The target is the tRNA threonylcarbamoyladenosine biosynthesis protein TsaE from Desulfurellales.

Target sequence: MIYNIKTLSQTKKIAQEFAQIIKNKNQAIIFLKGDLGSGKTTFVRFVLHYLGIKDFKGSPSFTIAHEYYTKEKKVIHMDLYRIQTKEELLNAGIFEYFDQVAIFFIEWPNLLEIKPDIVIEFNSTIKQRSIGIDWATN

Starting minibinder: SAEEEYEERVEERAIVYGLLLIAARFHRAVLAAKGLLSPEQYRFLLDFHFDVKHRLDEIFERLDLEIVELWEEIEEERRRRQ

Computed backbone of the complex, before any changes:
Amino acid sequence: MIYNIKTLSQTKKIAQEFAQIIKNKNQAIIFLKGDLGSGKTTFVRFVLHYLGIKDFKGSPSFTIAHEYYTKEKKVIHMDLYRIQTKEELLNAGIFEYFDQVAIFFIEWPNLLEIKPDIVIEFNSTIKQRSIGIDWATN
Amino acid sequence: SAEEEYEERVEERAIVYGLLLIAARFHRAVLAAKGLLSPEQYRFLLDFHFDVKHRLDEIFERLDLEIVELWEEIEEERRRRQ
Repeated sequence: MIYNIKTLSQTKKIAQEFAQIIKNKNQAIIFLKGDLGSGKTTFVRFVLHYLGIKDFKGSPSFTIAHEYYTKEKKVIHMDLYRIQTKEELLNAGIFEYFDQVAIFFIEWPNLLEIKPDIVIEFNSTIKQRSIGIDWATN
Repeated sequence: SAEEEYEERVEERAIVYGLLLIAARFHRAVLAAKGLLSPEQYRFLLDFHFDVKHRLDEIFERLDLEIVELWEEIEEERRRRQ
């Protein structure tokens, strides 16, 4: 599904709809792809809000991951922007997170060779934004 | 007015977006220069980039949220006048 976003309020509505879909899941790997300023972190903030998580901590660019809990599930938000090589990826202990049953939102997943369940593509220019949501085959 | 504030926040976001594009070019330049730099110089420039990008990201996200709030206010006023 592809959403053309003319206003930021449409991002909030799309995030609400997405949250309803993932409420019924215990496990999902969600790749967030897009350039700087494309709205990836803002989207995560809204999705987590609709999952009942009110203390969004922002992008975990320095800490790599932030963990959140609802009554029913764990949510892990990752930002791999600072990871420059596959060696750094291994040394940061990223793959240990994937042993957990959780919903993963991963910004900048370029070096990961794991198969995502969902890919969300964010495209932005200065005055317009679009969000494409694709369910991964396999 | 809410409309005036909305337009100001959108202009500010466009400026911050431009700064993020400059930061991205700086990052690529540092990566390309790795072989010309000592390990200490390389780490310093990378850390500088990551710090700048982090601060710009915070400003951009704040502006995103303010723009959403202002747009919702504008739309509410439009509904009231109908």

All structures and binding outcomes here are predictions, with no measured affinities behind them.

Trial 1 sets W71K against the starting design, the first template, and its predicted binding is weaker. Binder W71, on helix 2, rests against target T7. The lysine variant cannot be placed reliably, so its contacts are unknown, though lost packing or an unwelcome positive charge may contribute. The template keeps W71.

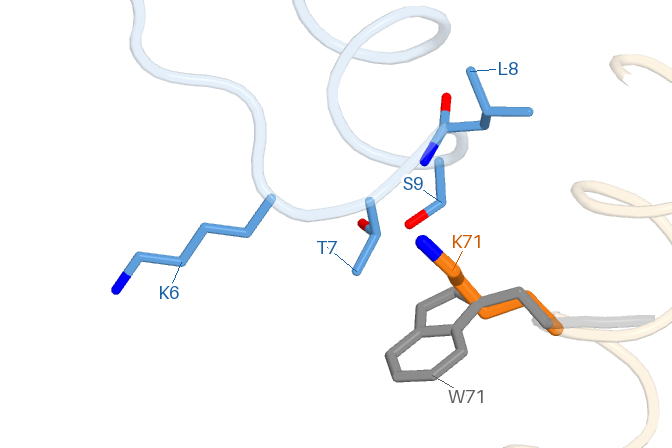
W71K laid onto the earlier design's pose near target K6, T7, L8 and S9, with the old side chain gray, the new one orange and target residues blue. Dashes in these pictures mark polar contacts in a single prediction; the text counts only contacts that most of the models share.

Trial 2, H27Y with D64E, shows improved predicted binding. On helix 1, binder H27 hydrogen-bonds to target Y81, whereas Y27 lies against that tyrosine and hydrogen-bonds to target Q84. On helix 2, E64 retains what D64 has: packing with target L8, a hydrogen bond to T42 and a salt bridge to R129. The larger ring, the longer acid or both could be responsible. Both swaps enter the template.

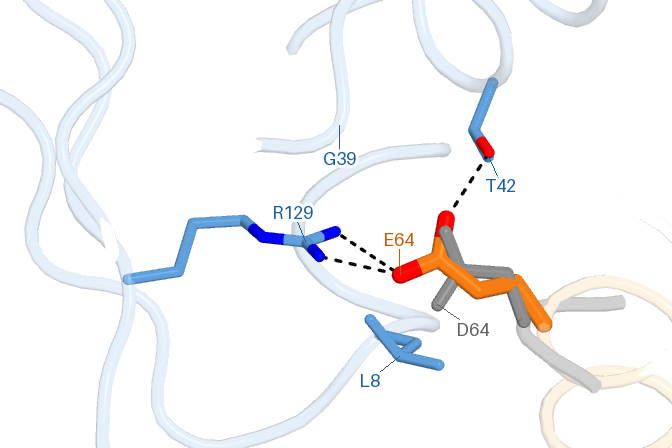
D64E among target L8, G39, T42 and R129.

Trial 3 combines L20I, F50W and F60V. Predicted verdict: strongly destabilizing for binding. In the template, binder L20 meets target L36, binder F50 lies against target Y81 and R82, and binder F60 covers target G37. The swaps stay hydrophobic but reshape each of these side chains, and no dependable model of the complex results. None can be blamed individually, and none is kept.

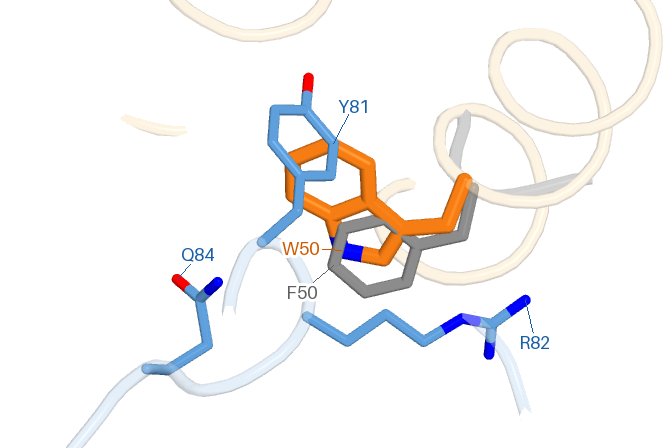
F50W overlaid on the earlier design's pose, beside target Y81, R82 and Q84.

Trial 4 compares E64T with the template, and its computed binding is far inferior. Binder E64 contacts target L8, hydrogen-bonds to T42 and pairs with R129, while the variant's placement is uncertain. Threonine is short and uncharged, so the loss suggests that this site needs an acid able to reach the arginine, as both aspartate and glutamate do. E64 stays.

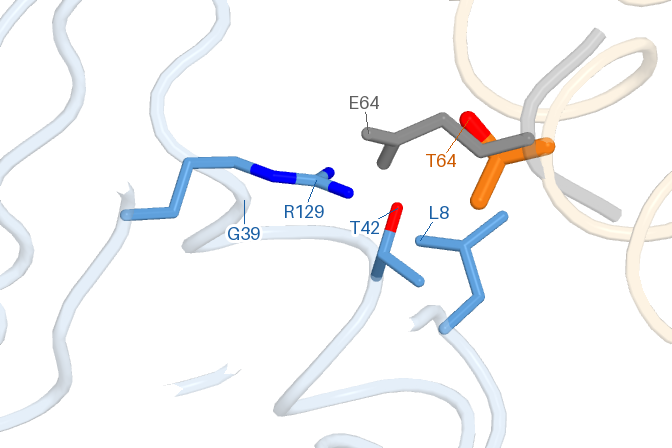
E64T with target L8, G39, T42 and R129.

Trial 5, H54D with V68A, shows greatly reduced predicted binding. Both sit on helix 2: binder H54 hydrogen-bonds to target S61 and leans on F62, and binder V68 fits against target L8 and F46. The variant has no trustworthy bound arrangement. Replacing a ring with a small acid and trimming a hydrophobic side chain could each cost packing. Both swaps are dropped.

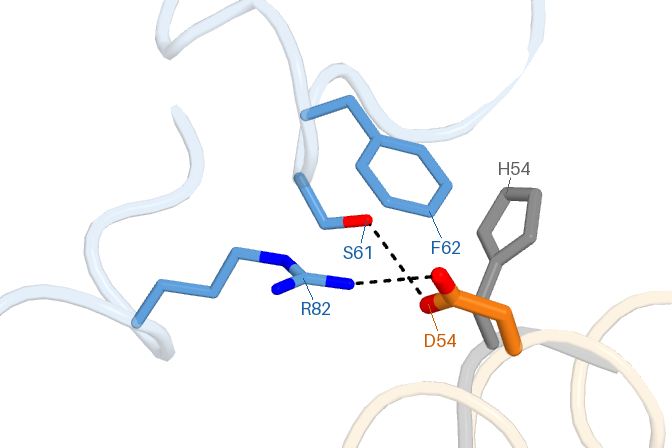
H54D near target S61, F62 and R82.

Trial 6 makes the swaps Y27Q, H54L and E61D. Predicted verdict: strongly destabilizing for binding. The template uses Y27 against target Y81 and Q84, H54 against target S61 and F62, and E61 in a salt bridge with target R45. The swaps remove rings and shorten an acid, but the modelled complex is too uncertain to show which matters. The template is unchanged.

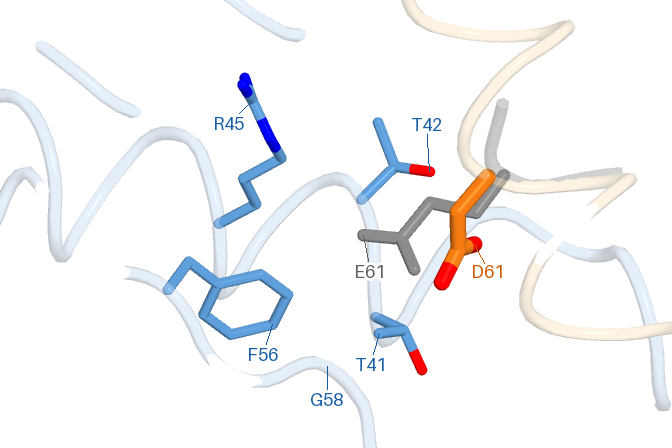
E61D with target T41, T42, R45, F56 and G58.

Trial 7 sets H49W against the template, and its predicted binding is much poorer. Binder H49, on helix 2, both touches and hydrogen-bonds to target Y81. With tryptophan, the binder finds no reliable position. The bulkier ring may not fit there, or may be unable to reproduce the hydrogen bond. H49 is retained.

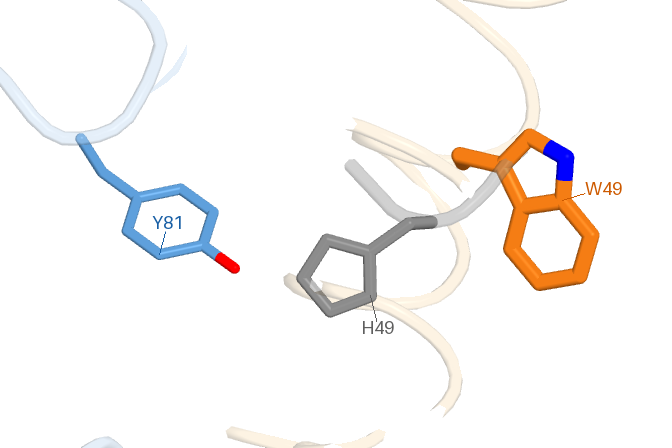
H49W beside target Y81.

Trial 8, H54L with V68L, shows sharply reduced computed binding. Leucine cannot make the side-chain hydrogen bond from binder H54 to target S61, and at binder position 68 it may crowd target L8 and F46, where valine fits. These remain inferences, since the variant's contacts are unresolved and neither swap is tested alone. Neither is carried forward.

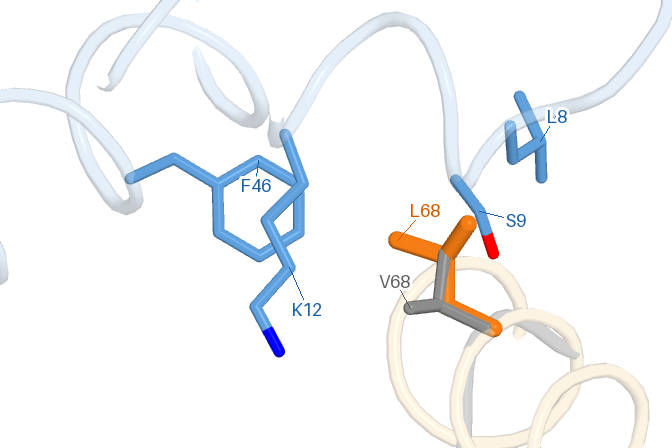
V68L laid onto the earlier design's pose among target L8, S9, K12 and F46.

Trial 9 introduces A24M. Predicted verdict: destabilizing for binding. Binder A24, on helix 1, only grazes target L36, while M24 packs against both L36 and Y81 of the target. The added contact does not explain the loss, and the template keeps alanine.

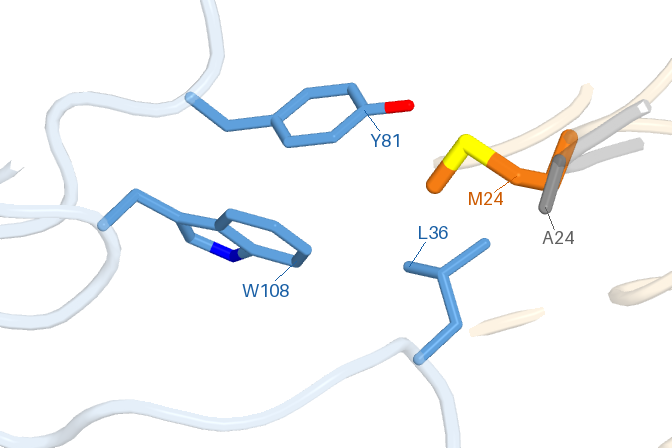
A24M near target L36, Y81 and W108.

Trial 10 compares E61L with the template, and its predicted binding is superior. Binder E61, on helix 2, forms a salt bridge with target R45. L61 gives this up and settles against target T41, T42 and F56. The threonine methyl groups and the phenyl ring plausibly offer a nonpolar patch that is worth more than the charge pair. L61 joins the template.

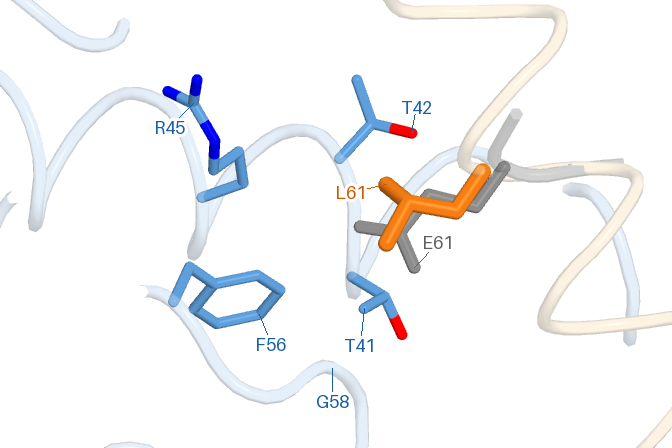
E61L among target T41, T42, R45, F56 and G58.

Trial 11, E72Q, shows reduced predicted binding. The salt bridge from binder E72, on helix 2, to target K12 dwindles to a faint contact with Q72. Glutamine has nearly the same size as glutamate, so the missing negative charge is the likely cause. E72 stays.

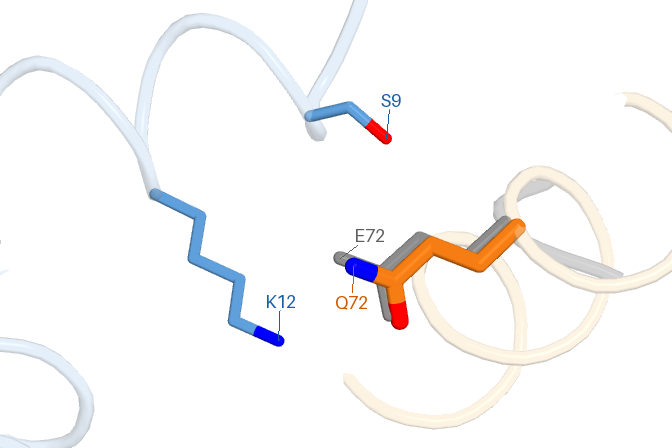
E72Q beside target S9 and K12.

Trial 12 makes the swap H54K. Computed verdict: destabilizing for binding. Binder H54 hydrogen-bonds to target S61 and rests on F62, whereas K54 loses the bond and merely brushes the phenyl ring. A flexible, charged chain seems a poor substitute for a ring here. The template keeps H54.

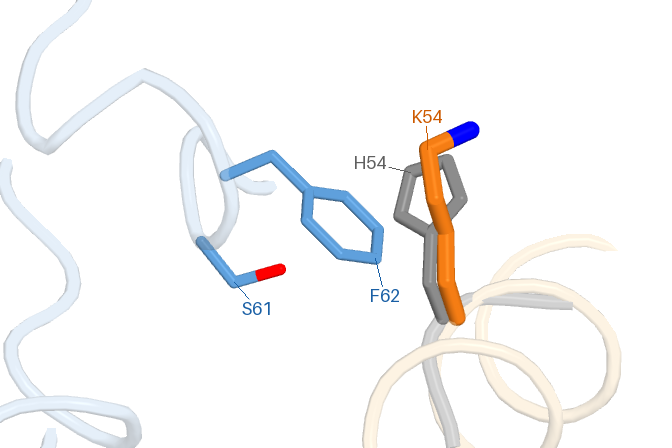
H54K with target S61 and F62.

Trial 13 sets H54W against the template, and their predicted binding is about the same. Binder W54 makes only light contact with target S59, S61 and F62, without the histidine's hydrogen bond or closer packing. The contacts do not explain the tie, but it suggests that the bond is dispensable and that an aromatic ring suits the site better than lysine. H54 remains.

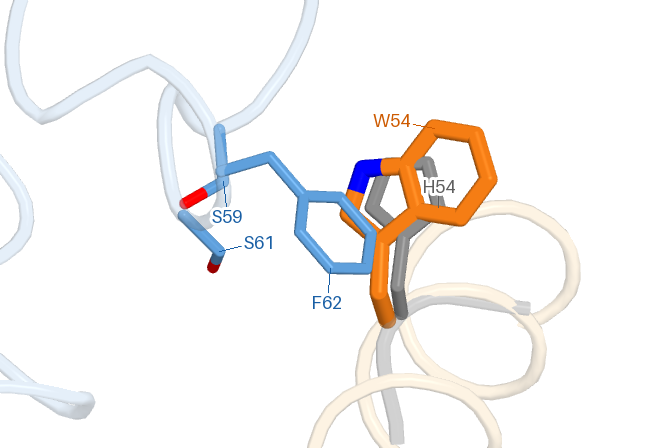
H54W with target S59, S61 and F62.

Trial 14, W71E, shows improved predicted binding. Where binder W71 contacts only target T7, E71 lies against target T7, L8 and S9, hydrogen-bonding to the backbone of L8 and S9 and to the S9 side chain. These residues sit at the start of a target helix, where free backbone NH groups typically welcome a carboxylate. Such capping would also fit the poorer result with lysine in trial 1. E71 enters the template.

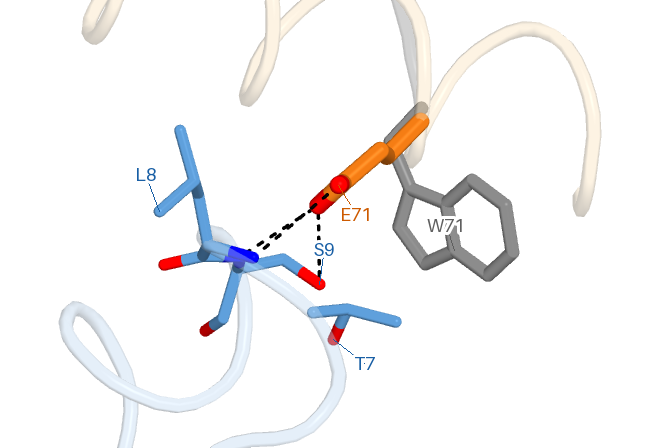
W71E beside target T7, L8 and S9.

Trial 15 combines R13H, L21Q and A24K on helix 1. Predicted verdict: stabilizing for binding. Binder R13 holds a positive charge close to target R129, while the largely neutral H13 just skims target L8 and R129. Binder L21 has no lasting contact, but Q21 hydrogen-bonds to the backbone of target L36. Binder K24 turns alanine's marginal contact into packing with target D35 and L36, plus a salt bridge to D35 that the methionine of trial 9 cannot form. Elsewhere, binder V68 gains contact with target K12. Relieved repulsion and new polar bonds may all help, though their shares cannot be separated. All three swaps are kept.

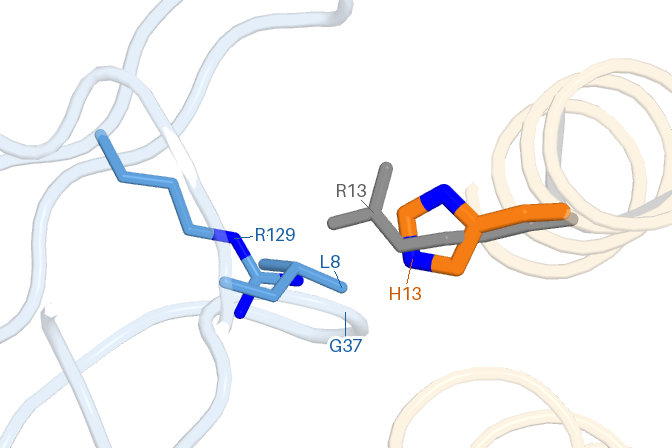
R13H near target L8, G37 and R129.

Trial 16 compares F50W plus K53W with the template, and predicted binding is far inferior. On helix 2, binder F50 contacts target Y81 and R82, while W50 keeps R82 but exchanges Y81 for target S61. Binder W53 meets target L36 and Y81, as K53 does. The extra bulk may disturb the fit around target Y81. F50W also appears in the large loss of trial 3, but is never isolated. Neither swap is kept.

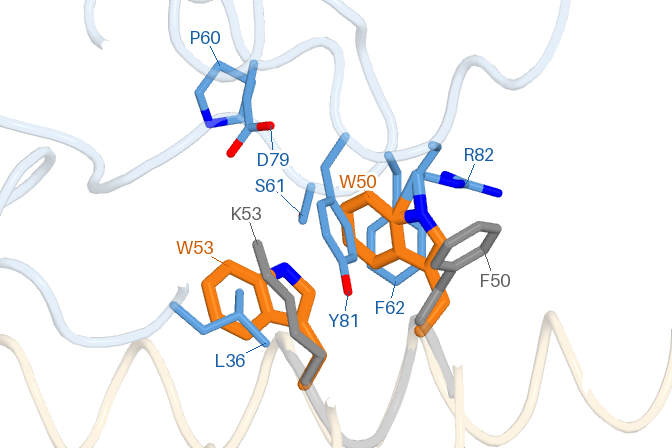
K53W and F50W among target L36, P60, S61, F62, D79, Y81 and R82.

The best design overall is the template from trial 15, carrying R13H, L21Q, A24K, H27Y, E61L, D64E and W71E. Its predicted binding is far better than that of the start, and its interface is modelled with confidence.

Final sequence: SAEEEYEERVEEHAIVYGLLQIAKRFYRAVLAAKGLLSPEQYRFLLDFHFDVKHRLDEIFLRLELEIVELEEEIEEERRRRQ

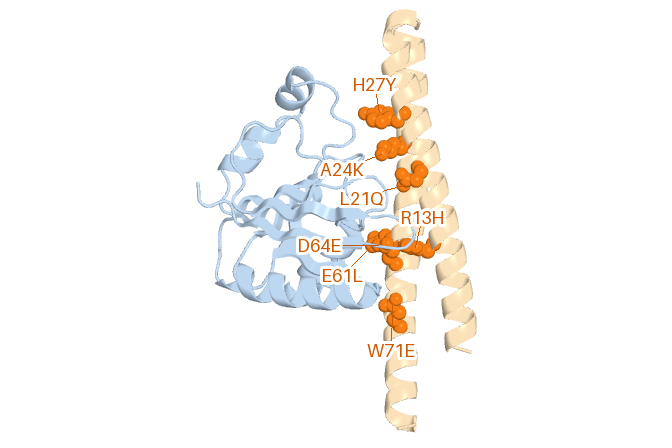
The whole final complex, with the target pale blue, the binder pale orange and side chains that differ from the start as orange spheres.

For this target, the predictions favor a binder whose helix 2 presents well-placed acids: E64 toward target T42 and R129, E71 at the backbone of target L8 and S9, and E72 opposite target K12. Alongside them, the favored design is hydrophobic, with F60 over target G37, L61 on target T41, T42 and F56, and L65, I67 and V68 across the target surface around L8 and F46. Binder Y27, H49, F50 and K53 surround target Y81, while binder position 54 does about equally well with histidine or tryptophan near target S61 and F62.

On helix 1, binder Y17, never varied, contacts target G37, T125 and I126 and bonds to the S124 backbone. The predictions favor, as a group, a largely neutral residue at binder position 13, a hydrogen-bonding amide at 21 and a lysine at 24 facing target D35.

The single swaps to avoid, by these predictions, are those that remove the binder's acid at 64 or 72, put lysine at 54 or 71, or put methionine at 24 or tryptophan at 49. Tryptophans at 50 and 53, aspartate or leucine at 54, and resizing V68 also look unfavorable, although that evidence comes only from combined swaps.